# Designing a minibinder for an Ecm29 N-terminal domain-containing protein

The target is the proteasome component Ecm29 N-terminal domain-containing protein from Mesangiospermae, possibly just one domain of it.

Target sequence: MADSSSSSAASTAVASSDSEREELLDRMLTRLALCDDSKLQPLLSKLLPLTISSLSSQSPAVRNKVLEILSHVNKRVKHQLEIGLPLLELWKLYSEANAAPMVRNFCIVYIEMAFERVHGKEKEDLVPLLVVNISKLPHQHQEIILRIATKA

Starting binder: SSSRRREALRQFAVKYLDRMFANGNFDRSTFKRKLAEYKRRLAEIDSDDDDDDDSLEEILRKFIDDSQ

The two are predicted to dock like this:
């Protein structure tokens, strides 16, 4: 049970957490590789936010593993627009008060990808959610959100 | 420059959206018309520029590289 707290946990937990995170991501990549396309959407609804949230780690090994998983996901869904992505879960992760900038950057990119797979009528209902606080967001994210809005 | 024009257009669109939601009167047809105008003006700026679209992989790598 490595999840128990210790008084020196900040530095030690980060190192231990990075190794454990890399192993978790390896298992997630294996699950994705073995998953049929017909079962991919419910798996991605769970795994994509977890994969992106791992970017809170500054470990190059963890971040490279995240990119490996995302490359696999991108290739699997590129030509299958019927496979939805978890837009609201990604927006929740994006909106967390303490979200790391790297996590927010990856979230907003995948939110755009997810939006393209939303049914047209539901797109209209989602746009106000994305734009209501747009002036509070980084300029790069404002550009992405405006691009999303023009697609509704 | 194209970069400065793009920035000015974004700022204008963001201020407009803020006013729309601050007034509490979200009008979907006006919203769509203004977004179409934004899209058209952005395309005019980009036609004066030879920027290529980055692939998704390039965008993600830039995020990683910029965080060093």
């Amino acid at each position: 049970m490595a999840d128990s707290s210790s008084s020196s946990a900040a530095s030690t937990a980060v190192a231990s957490s990075d190794s454990e995170r890399e192993e978790l991501l390896d298992r997630m990549l294996t699950r994705l590789a073995l998953c049929d396309d017909s079962k991919l959407q419910p798996l991605l609804s769970k795994l994509l936010p977890l994969t992106i949230s791992s970017l809170s780690s500054q470990s190059p090994a963890v971040r490279n593993k995240v990119l490996e998983i995302l490359s696999h996901v991108n290739k699997r869904v590129k030509h299958q627009l019927e496979i939805g992505l978890p837009l609201l879960e990604l927006w929740k992760l994006y909106s967390e008060a303490n979200a790391a900038p790297m996590v927010r950057n990856f979230c907003i990119v995948y939110i755009e990808m997810a939006f393209e797979r939303v049914h047209g009528k539901e797109k209209e209902d989602l746009v106000p959610l994305l734009v209501v606080n747009i002036s509070k967001l980084p300029h790069q994210h404002q550009e992405i959100i405006l691009r999303i809005a023009t697609k509704a | 420059s194209s970069s400065r024009r793009r920035e000015a257009l974004r700022q204008f669109a963001v201020k407009y959206l803020d006013r729309m939601f601050a007034n509490g009167n979200f009008d979907r047809s006006t919203f769509k018309r203004k977004l179409a105008e934004y899209k058209r003006r952005l395309a005019e700026i980009d036609s004066d520029d030879d920027d290529d679209d980055d692939s998704l992989e390039e965008i993600l790598r830039k995020f990683i590289d910029d965080s060093q």

Every structure and outcome here is a computed prediction, not a laboratory measurement.

## A13M + L35Y + Y38W

The binder's Ala13, on helix 1, touches target Leu146, while its Leu35 and Tyr38, on helix 2, cover target Ala149, Leu146 and Thr150. Is enlarging all three likely to harm binding?

Yes, likely harmful. The mutant cannot be placed reliably on the target. Added bulk may crowd this patch, though no single replacement can be blamed.

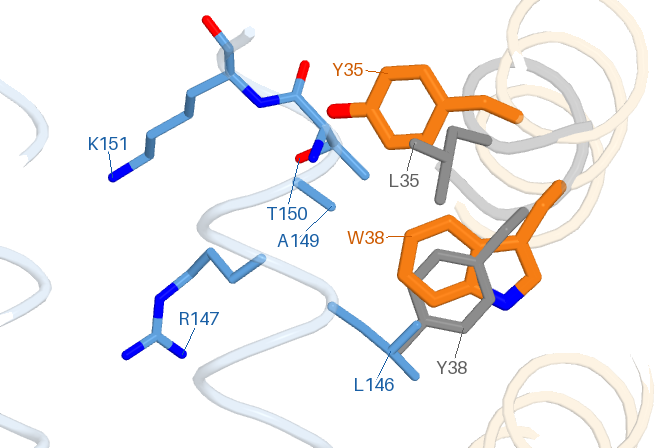
L35Y and Y38W overlaid on the earlier pose near target Leu146, Ala149 and Thr150, with old side chains gray, new ones orange and target residues blue. Here and below, any dashes link polar atoms that lie close in one sampled model; only those that persist from model to model count as bonds in the text.

## F21E + F63P + D66G

Binder Phe21 rests on target Pro128, Val131 and Val132. On helix 3, Phe63 meets target Asn105, Phe106 and Val109, and Asp66 has no lasting partner. Is binding lost with these replacements?

Yes, predicted binding declines, and the pose becomes uncertain. A charge on a nonpolar patch could be responsible, as could proline and glycine destabilizing the helix.

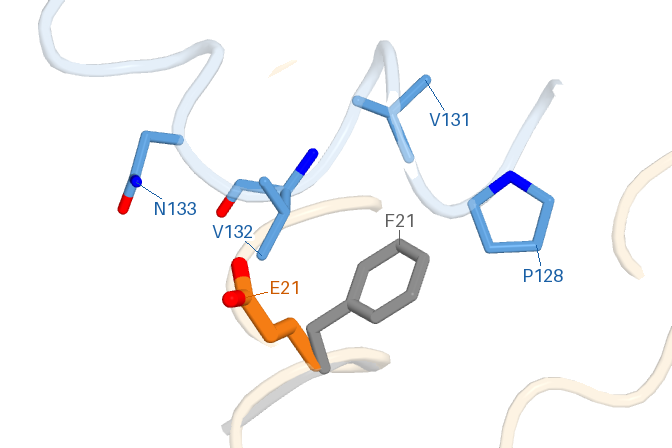
F21E beside target Pro128, Val131 and Val132.

## L17I + K32Y

Binder Leu17 only grazes target Val131, Ile134 and Leu146, and Lys32 forms a salt bridge with target Glu124. True or false: this pair would boost affinity.

True, predicted affinity goes up, and the mutant becomes the running best. Ile17 settles against Val131 and Ile134. Tyr32 hydrogen-bonds to the Glu124 backbone and lies against that residue and target Val127 and Ala152. Fuller packing probably outweighs the lost salt bridge, but either replacement could be responsible.

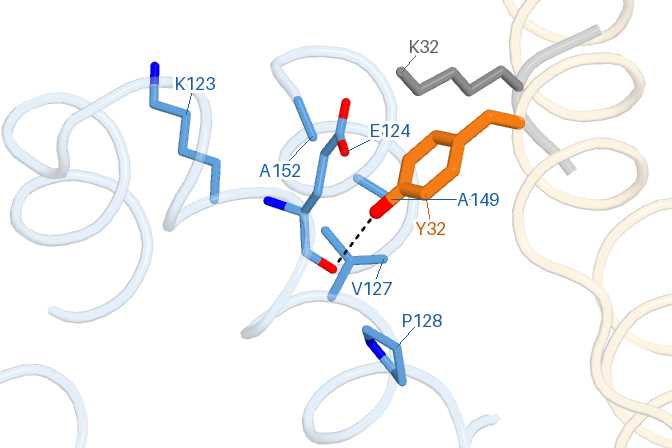
K32Y among target Glu124, Val127 and Ala152.

## F21G

Binder Phe21 covers target Pro128, Val131 and Val132 from helix 1. Is glycine here likely to be harmful?

Yes, binding is predicted to weaken. Gly21 makes no lasting contact, so the likely costs are an uncovered nonpolar patch and a floppier helix.

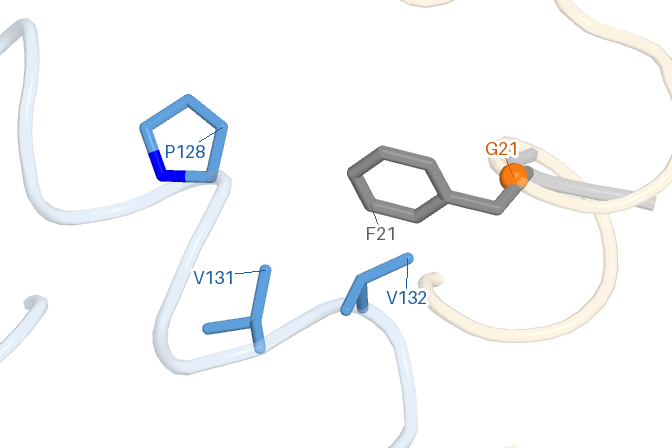
F21G beside target Pro128, Val131 and Val132.

## A13K + R28K

Binder Ala13 touches target Leu146, and Arg28 pairs with target Asp125. Is binding lost with lysine at both positions?

Yes, modelled binding declines. Lys13 still touches Leu146, while Lys28 keeps the salt bridge and leans on target Glu124. These contacts do not explain the decline, although a charge beside Leu146 may be unwelcome.

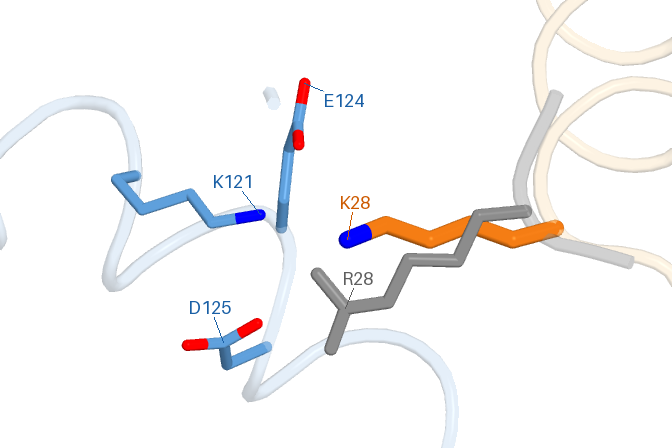
R28K near target Glu124 and Asp125.

## R28K + I64D

Binder Arg28 pairs with target Asp125, and Ile64, on helix 3, lies against target Arg63, Met102 and Phe106. True or false: these replacements would raise affinity.

False; computed affinity stays about level. Lys28 keeps the salt bridge, but Asp64 has no stable partner and other helix 3 contacts disappear. That packing may contribute little. The tolerance of Lys28 also casts suspicion on A13K in the previous mutant.

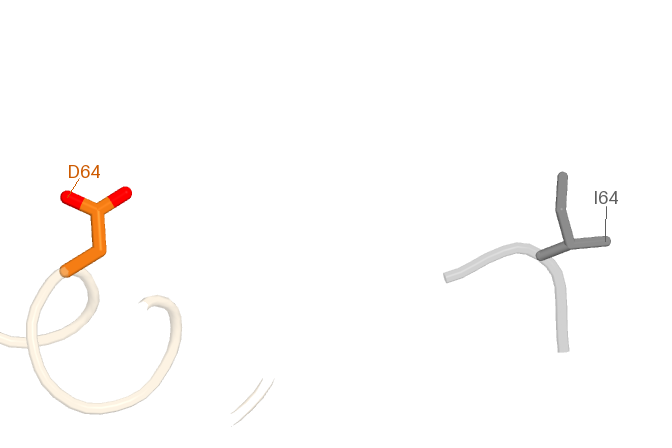
I64D, with the old binder overlaid on the new pose and no target residue near enough to draw.

## V14P + D18P + F31R

Binder Val14 sits against target Ile134, Ser135 and Gln142, Asp18 hydrogen-bonds to Ser135, and Phe31 covers target Val127 and Val131. Are these replacements likely to hurt?

Yes, predicted binding falls sharply, with no dependable pose. The prolines probably disrupt helix 1, and arginine is a poor chemical match for valines.

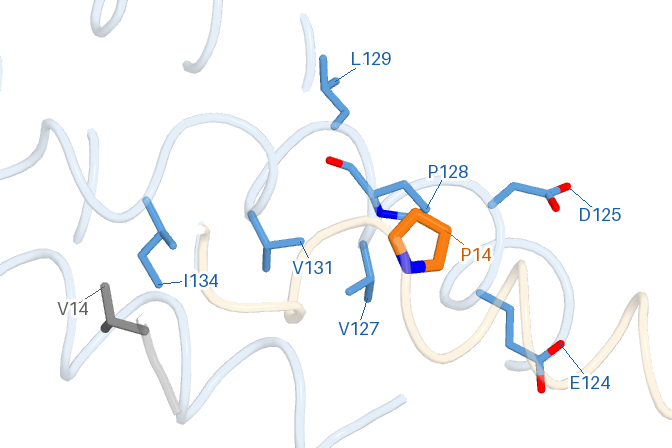
V14P overlaid on the earlier pose, with target residues including Val131 and Ile134.

## L35K

Binder Leu35 rests on target Ala149 and Thr150. Is binding lost with lysine here?

Yes, the predicted loss is large. Lys35 keeps both partners and even hydrogen-bonds to the backbone of target Ala152, but binder Tyr32 loses its contact with target Val127. A charge in this largely nonpolar spot probably costs more than the hydrogen bond repays.

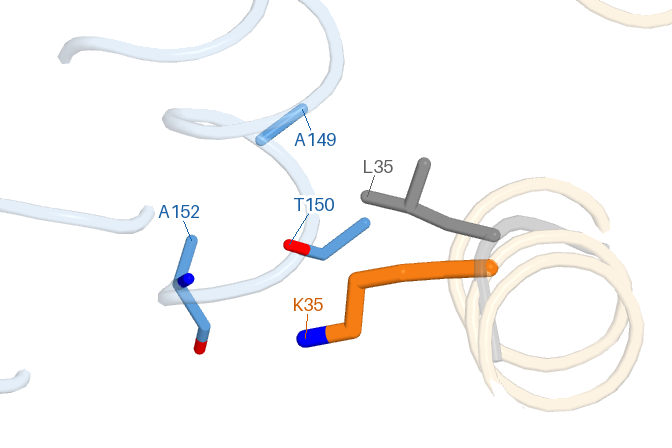
L35K with target Ala149, Thr150 and Ala152.

## I17L + L56W + L60F

Binder Ile17 contacts target Val131 and Ile134. On helix 3, Leu56 touches target Asn74, and Leu60 meets target Phe106, Val109 and Tyr110. True or false: this trio would strengthen binding.

False; predicted affinity drops steeply. Leu17 no longer reaches Ile134, Trp56 finds no regular partner, and Phe60 merely keeps leucine's contacts. The larger rings apparently add nothing to offset the lost packing.

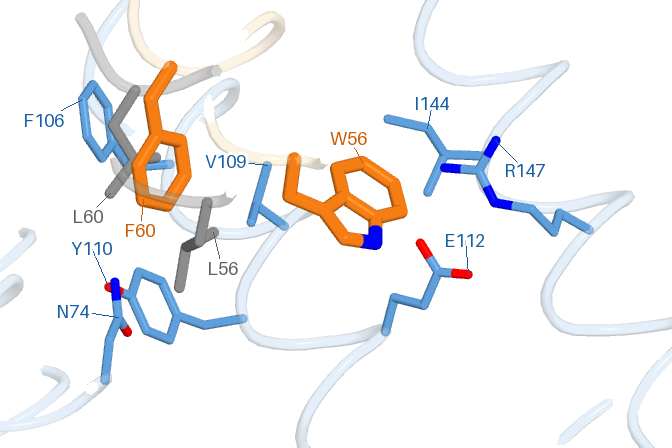
L60F and L56W near target Asn74, Phe106, Val109 and Tyr110.

## L35M

Binder Leu35 lies against target Ala149 and Thr150. Is methionine likely to be harmful?

No, it is predicted to be beneficial, and joins Ile17 and Tyr32 in the running best. Met35 has the same partners, so contacts alone do not explain the gain. Its flexible, uncharged chain may fit more comfortably than branched leucine, without lysine's charge or tyrosine's bulk.

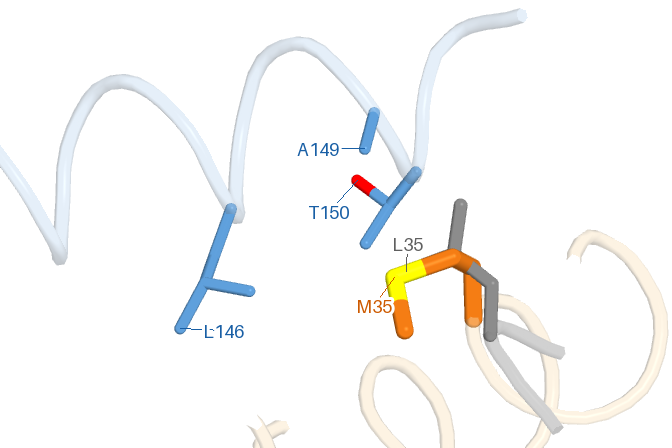
L35M beside target Leu146, Ala149 and Thr150.

## A13G + L60I

Binder Ala13 touches target Leu146, and Leu60 contacts target Phe106 and Tyr110. Is binding lost with this pair?

No, it is roughly preserved in the prediction, and the running best stands. The pose shifts: Gly13 only brushes Leu146, Ile60 meets target Asn105, Phe106 and Val109, and binder Leu56 and Glu57 gain contacts. Gains and losses may cancel.

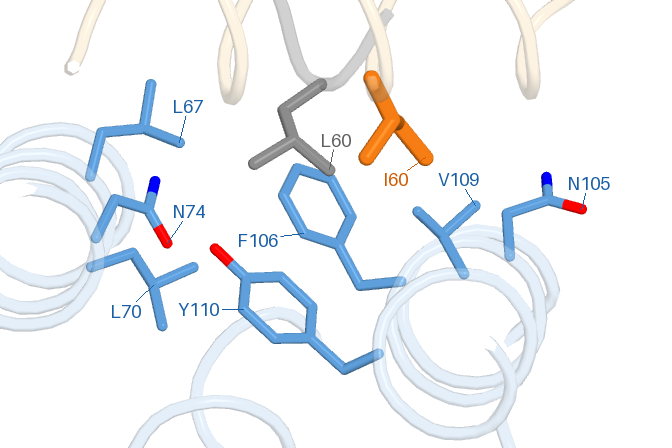
L60I near target Asn105, Phe106, Val109 and Tyr110.

## K39Y

Binder Lys39, on helix 2, leans on target Thr150. True or false: tyrosine would boost affinity.

False; expected affinity goes down. Tyr39 still touches only Thr150, and binder Arg28 stops packing against target Glu124. The cause is unclear, but the ring seems to find no extra surface to bury.

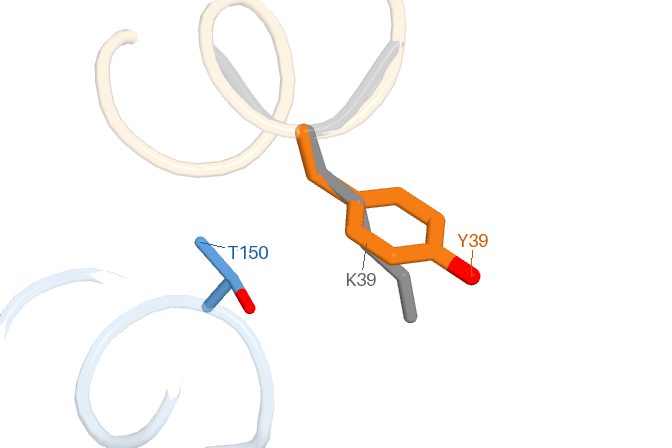
K39Y next to target Thr150.

## D18H + R28Y + F31V

Binder Asp18 hydrogen-bonds to target Ser135, Arg28 pairs with target Glu124 and Asp125, and Phe31 spans target Val127, Val131 and Ala149. Is this combination likely to do harm?

Yes, the predicted harm is severe. His18 keeps the hydrogen bond, but Tyr28 trades salt bridges for packing on Glu124 and Val127, which binder Tyr32 loses. Val31 falls out of contact. Removing the Phe31 ring is a plausible cause, though it is not tested alone.

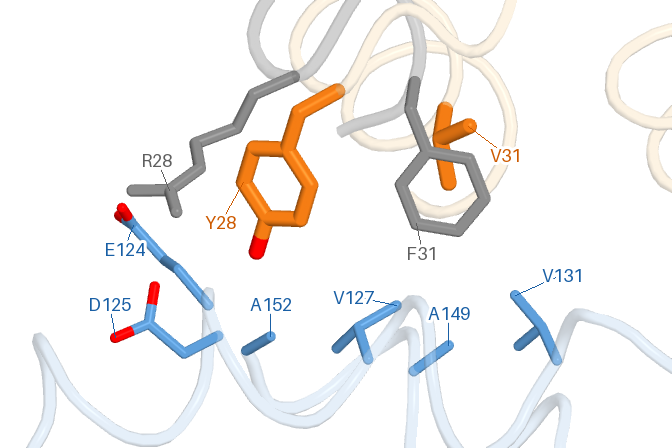
R28Y and F31V near target Glu124, Asp125, Val127 and Val131.

## D18V + F21K

Binder Asp18 hydrogen-bonds to target Ser135, and Phe21 covers target Pro128, Val131 and Val132. Is binding lost here?

No, modelled binding holds about steady. Val18 scarcely reaches Ser135, while Lys21 lies along Val132 and hydrogen-bonds to its backbone and to target Asn133. Unlike glycine, lysine can apparently make up for some of the ring's contacts.

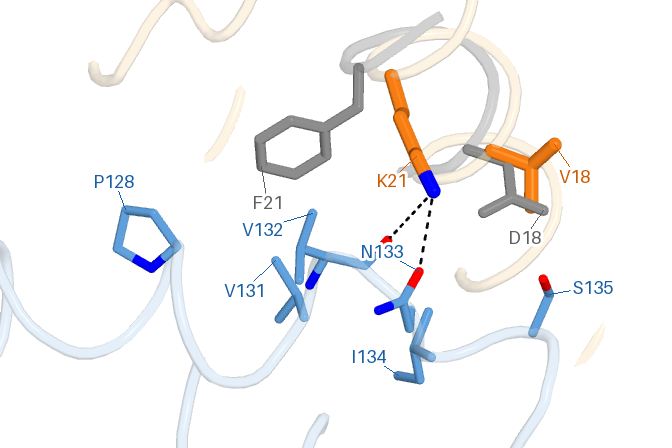
F21K and D18V near target Val132, Asn133 and Ser135.

## F63Y + S67I

Binder Phe63 meets target Asn105, Phe106 and Val109, and Ser67 hydrogen-bonds to target Arg63. True or false: these replacements would increase affinity.

False; predicted affinity stays about level. Both new side chains rest on target Leu67, and Ile67 also touches target Glu68. Helix 3 seems to exchange one set of contacts for a comparable one.

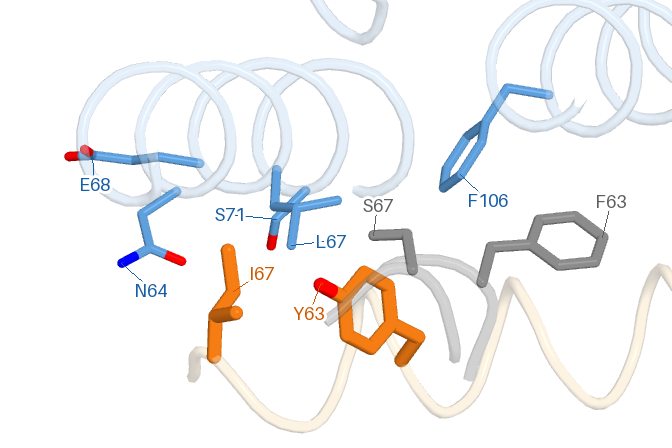
F63Y and S67I near target Leu67 and Glu68, with the old binder overlaid on the new pose.

## A13M + K39F + E57L

Binder Ala13 touches target Leu146, Lys39 touches target Thr150, and Glu57 skims target Ser71. Are larger or greasier side chains likely to be harmful here?

Yes, predicted binding is far weaker. The partners stay the same, with Leu57 closer against Ser71, but binder Phe31 loses target Val131. Contacts hardly explain so large a drop, though it echoes earlier setbacks involving Met13 or a ring at position 39.

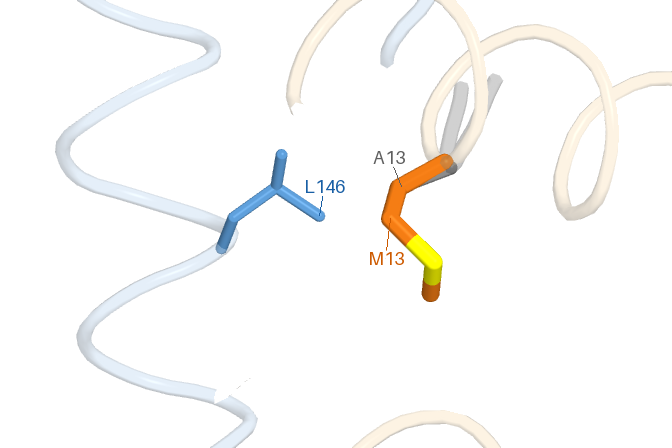
A13M beside target Leu146.

## F21I + R28S

Binder Phe21 covers target Pro128, Val131 and Val132, and Arg28 forms salt bridges with target Glu124 and Asp125. Is binding lost when both shrink?

No, computed binding is largely preserved. Ile21 retains only Val132, and Ser28 has no consistent partner. The salt bridges therefore look dispensable, and reaching Val132 may be enough at position 21.

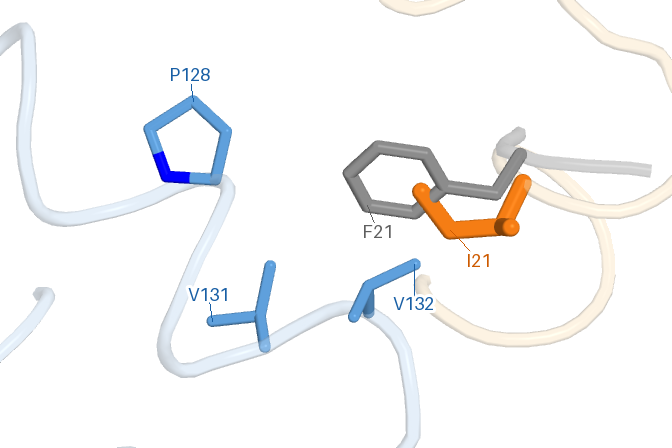
F21I with target Pro128, Val131 and Val132.

## R10L + S67A

Binder Arg10, on helix 1, hydrogen-bonds to target His139 and Gln142 and touches target Glu143. Binder Ser67 hydrogen-bonds to target Arg63. True or false: nonpolar replacements would boost affinity.

False; expected affinity changes little. Leu10 lies against target Gln142, Glu143 and Leu146, Ala67 makes only glancing contact, and binder Glu7 gains a hydrogen bond to His139. These new interactions may compensate for the old ones.

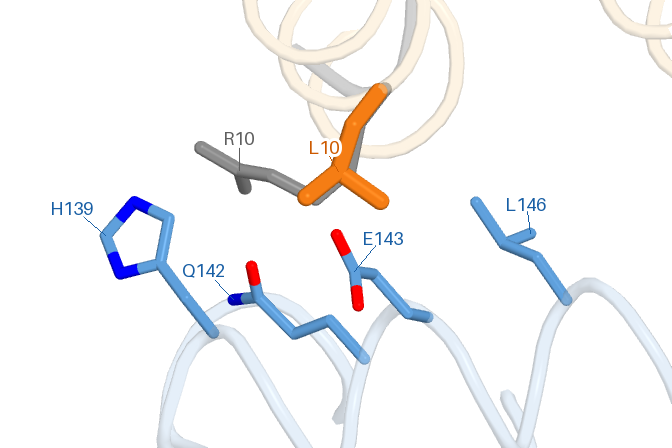
R10L among target His139, Gln142, Glu143 and Leu146.

## L60I + R61M + I64V

On binder helix 3, Leu60 contacts target Phe106 and Tyr110, Arg61 grazes target Asn64 and Leu67, and Ile64 meets target Arg63, Leu67, Met102 and Phe106. Is this set likely to be harmful?

No, likely beneficial, and it becomes the running best. The pose shifts, bringing Ile60 onto target Asn105, Phe106 and Val109, Met61 onto target Val109, Tyr110 and Met113, and Val64 onto target Leu70 and Ser71. Binder Leu56 and Glu57 also gain partners. Replacing a barely used charge with nonpolar packing may help, but the credit belongs to the set.

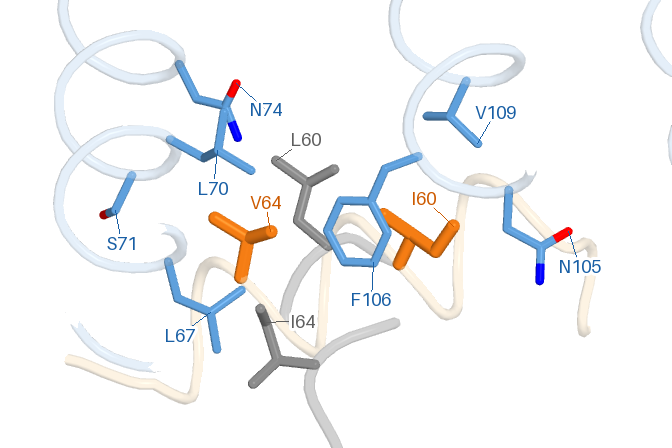
I64V and L60I near target Leu70, Ser71, Phe106 and Val109, with the old binder overlaid on the new pose.

## What this target wants from a binder

The best design carries L17I + K32Y + L35M + L60I + R61M + I64V. It has a confidently modelled interface and is predicted to bind far better than the starting design.

Final binder: SSSRRREALRQFAVKYIDRMFANGNFDRSTFYRKMAEYKRRLAEIDSDDDDDDDSLEEIIMKFVDDSQ

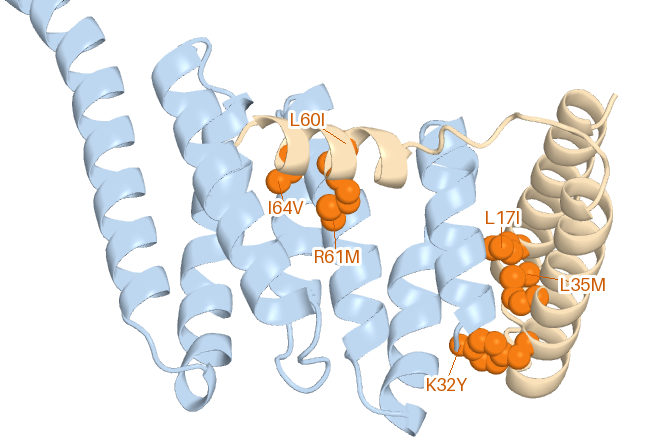
The final complex, with the target pale blue, the binder pale orange and side chains that differ from the start as orange spheres.

The predictions favor well-fitted nonpolar packing. On binder helix 1, that means Val14 and Ile17 against the target surface around Ile134, and a side chain at 21 that reaches target Val132. On helix 2, they favor Phe31 and Tyr32 around target Val127, and methionine at 35 against target Ala149 and Thr150. On helix 3, they favor Ile60, Met61 and Val64 together, spanning the target's Phe106, Val109, Met113 and Leu70.

The polar contacts of binder positions 10, 18, 28 and 67 appear negotiable. The predictions argue against glycine at 21, lysine at 35 and tyrosine at 39. Less certainly, since these come only in combinations, they disfavor helix prolines, long side chains at 13, tryptophan at 38 or 56, and giving up the ring at 31.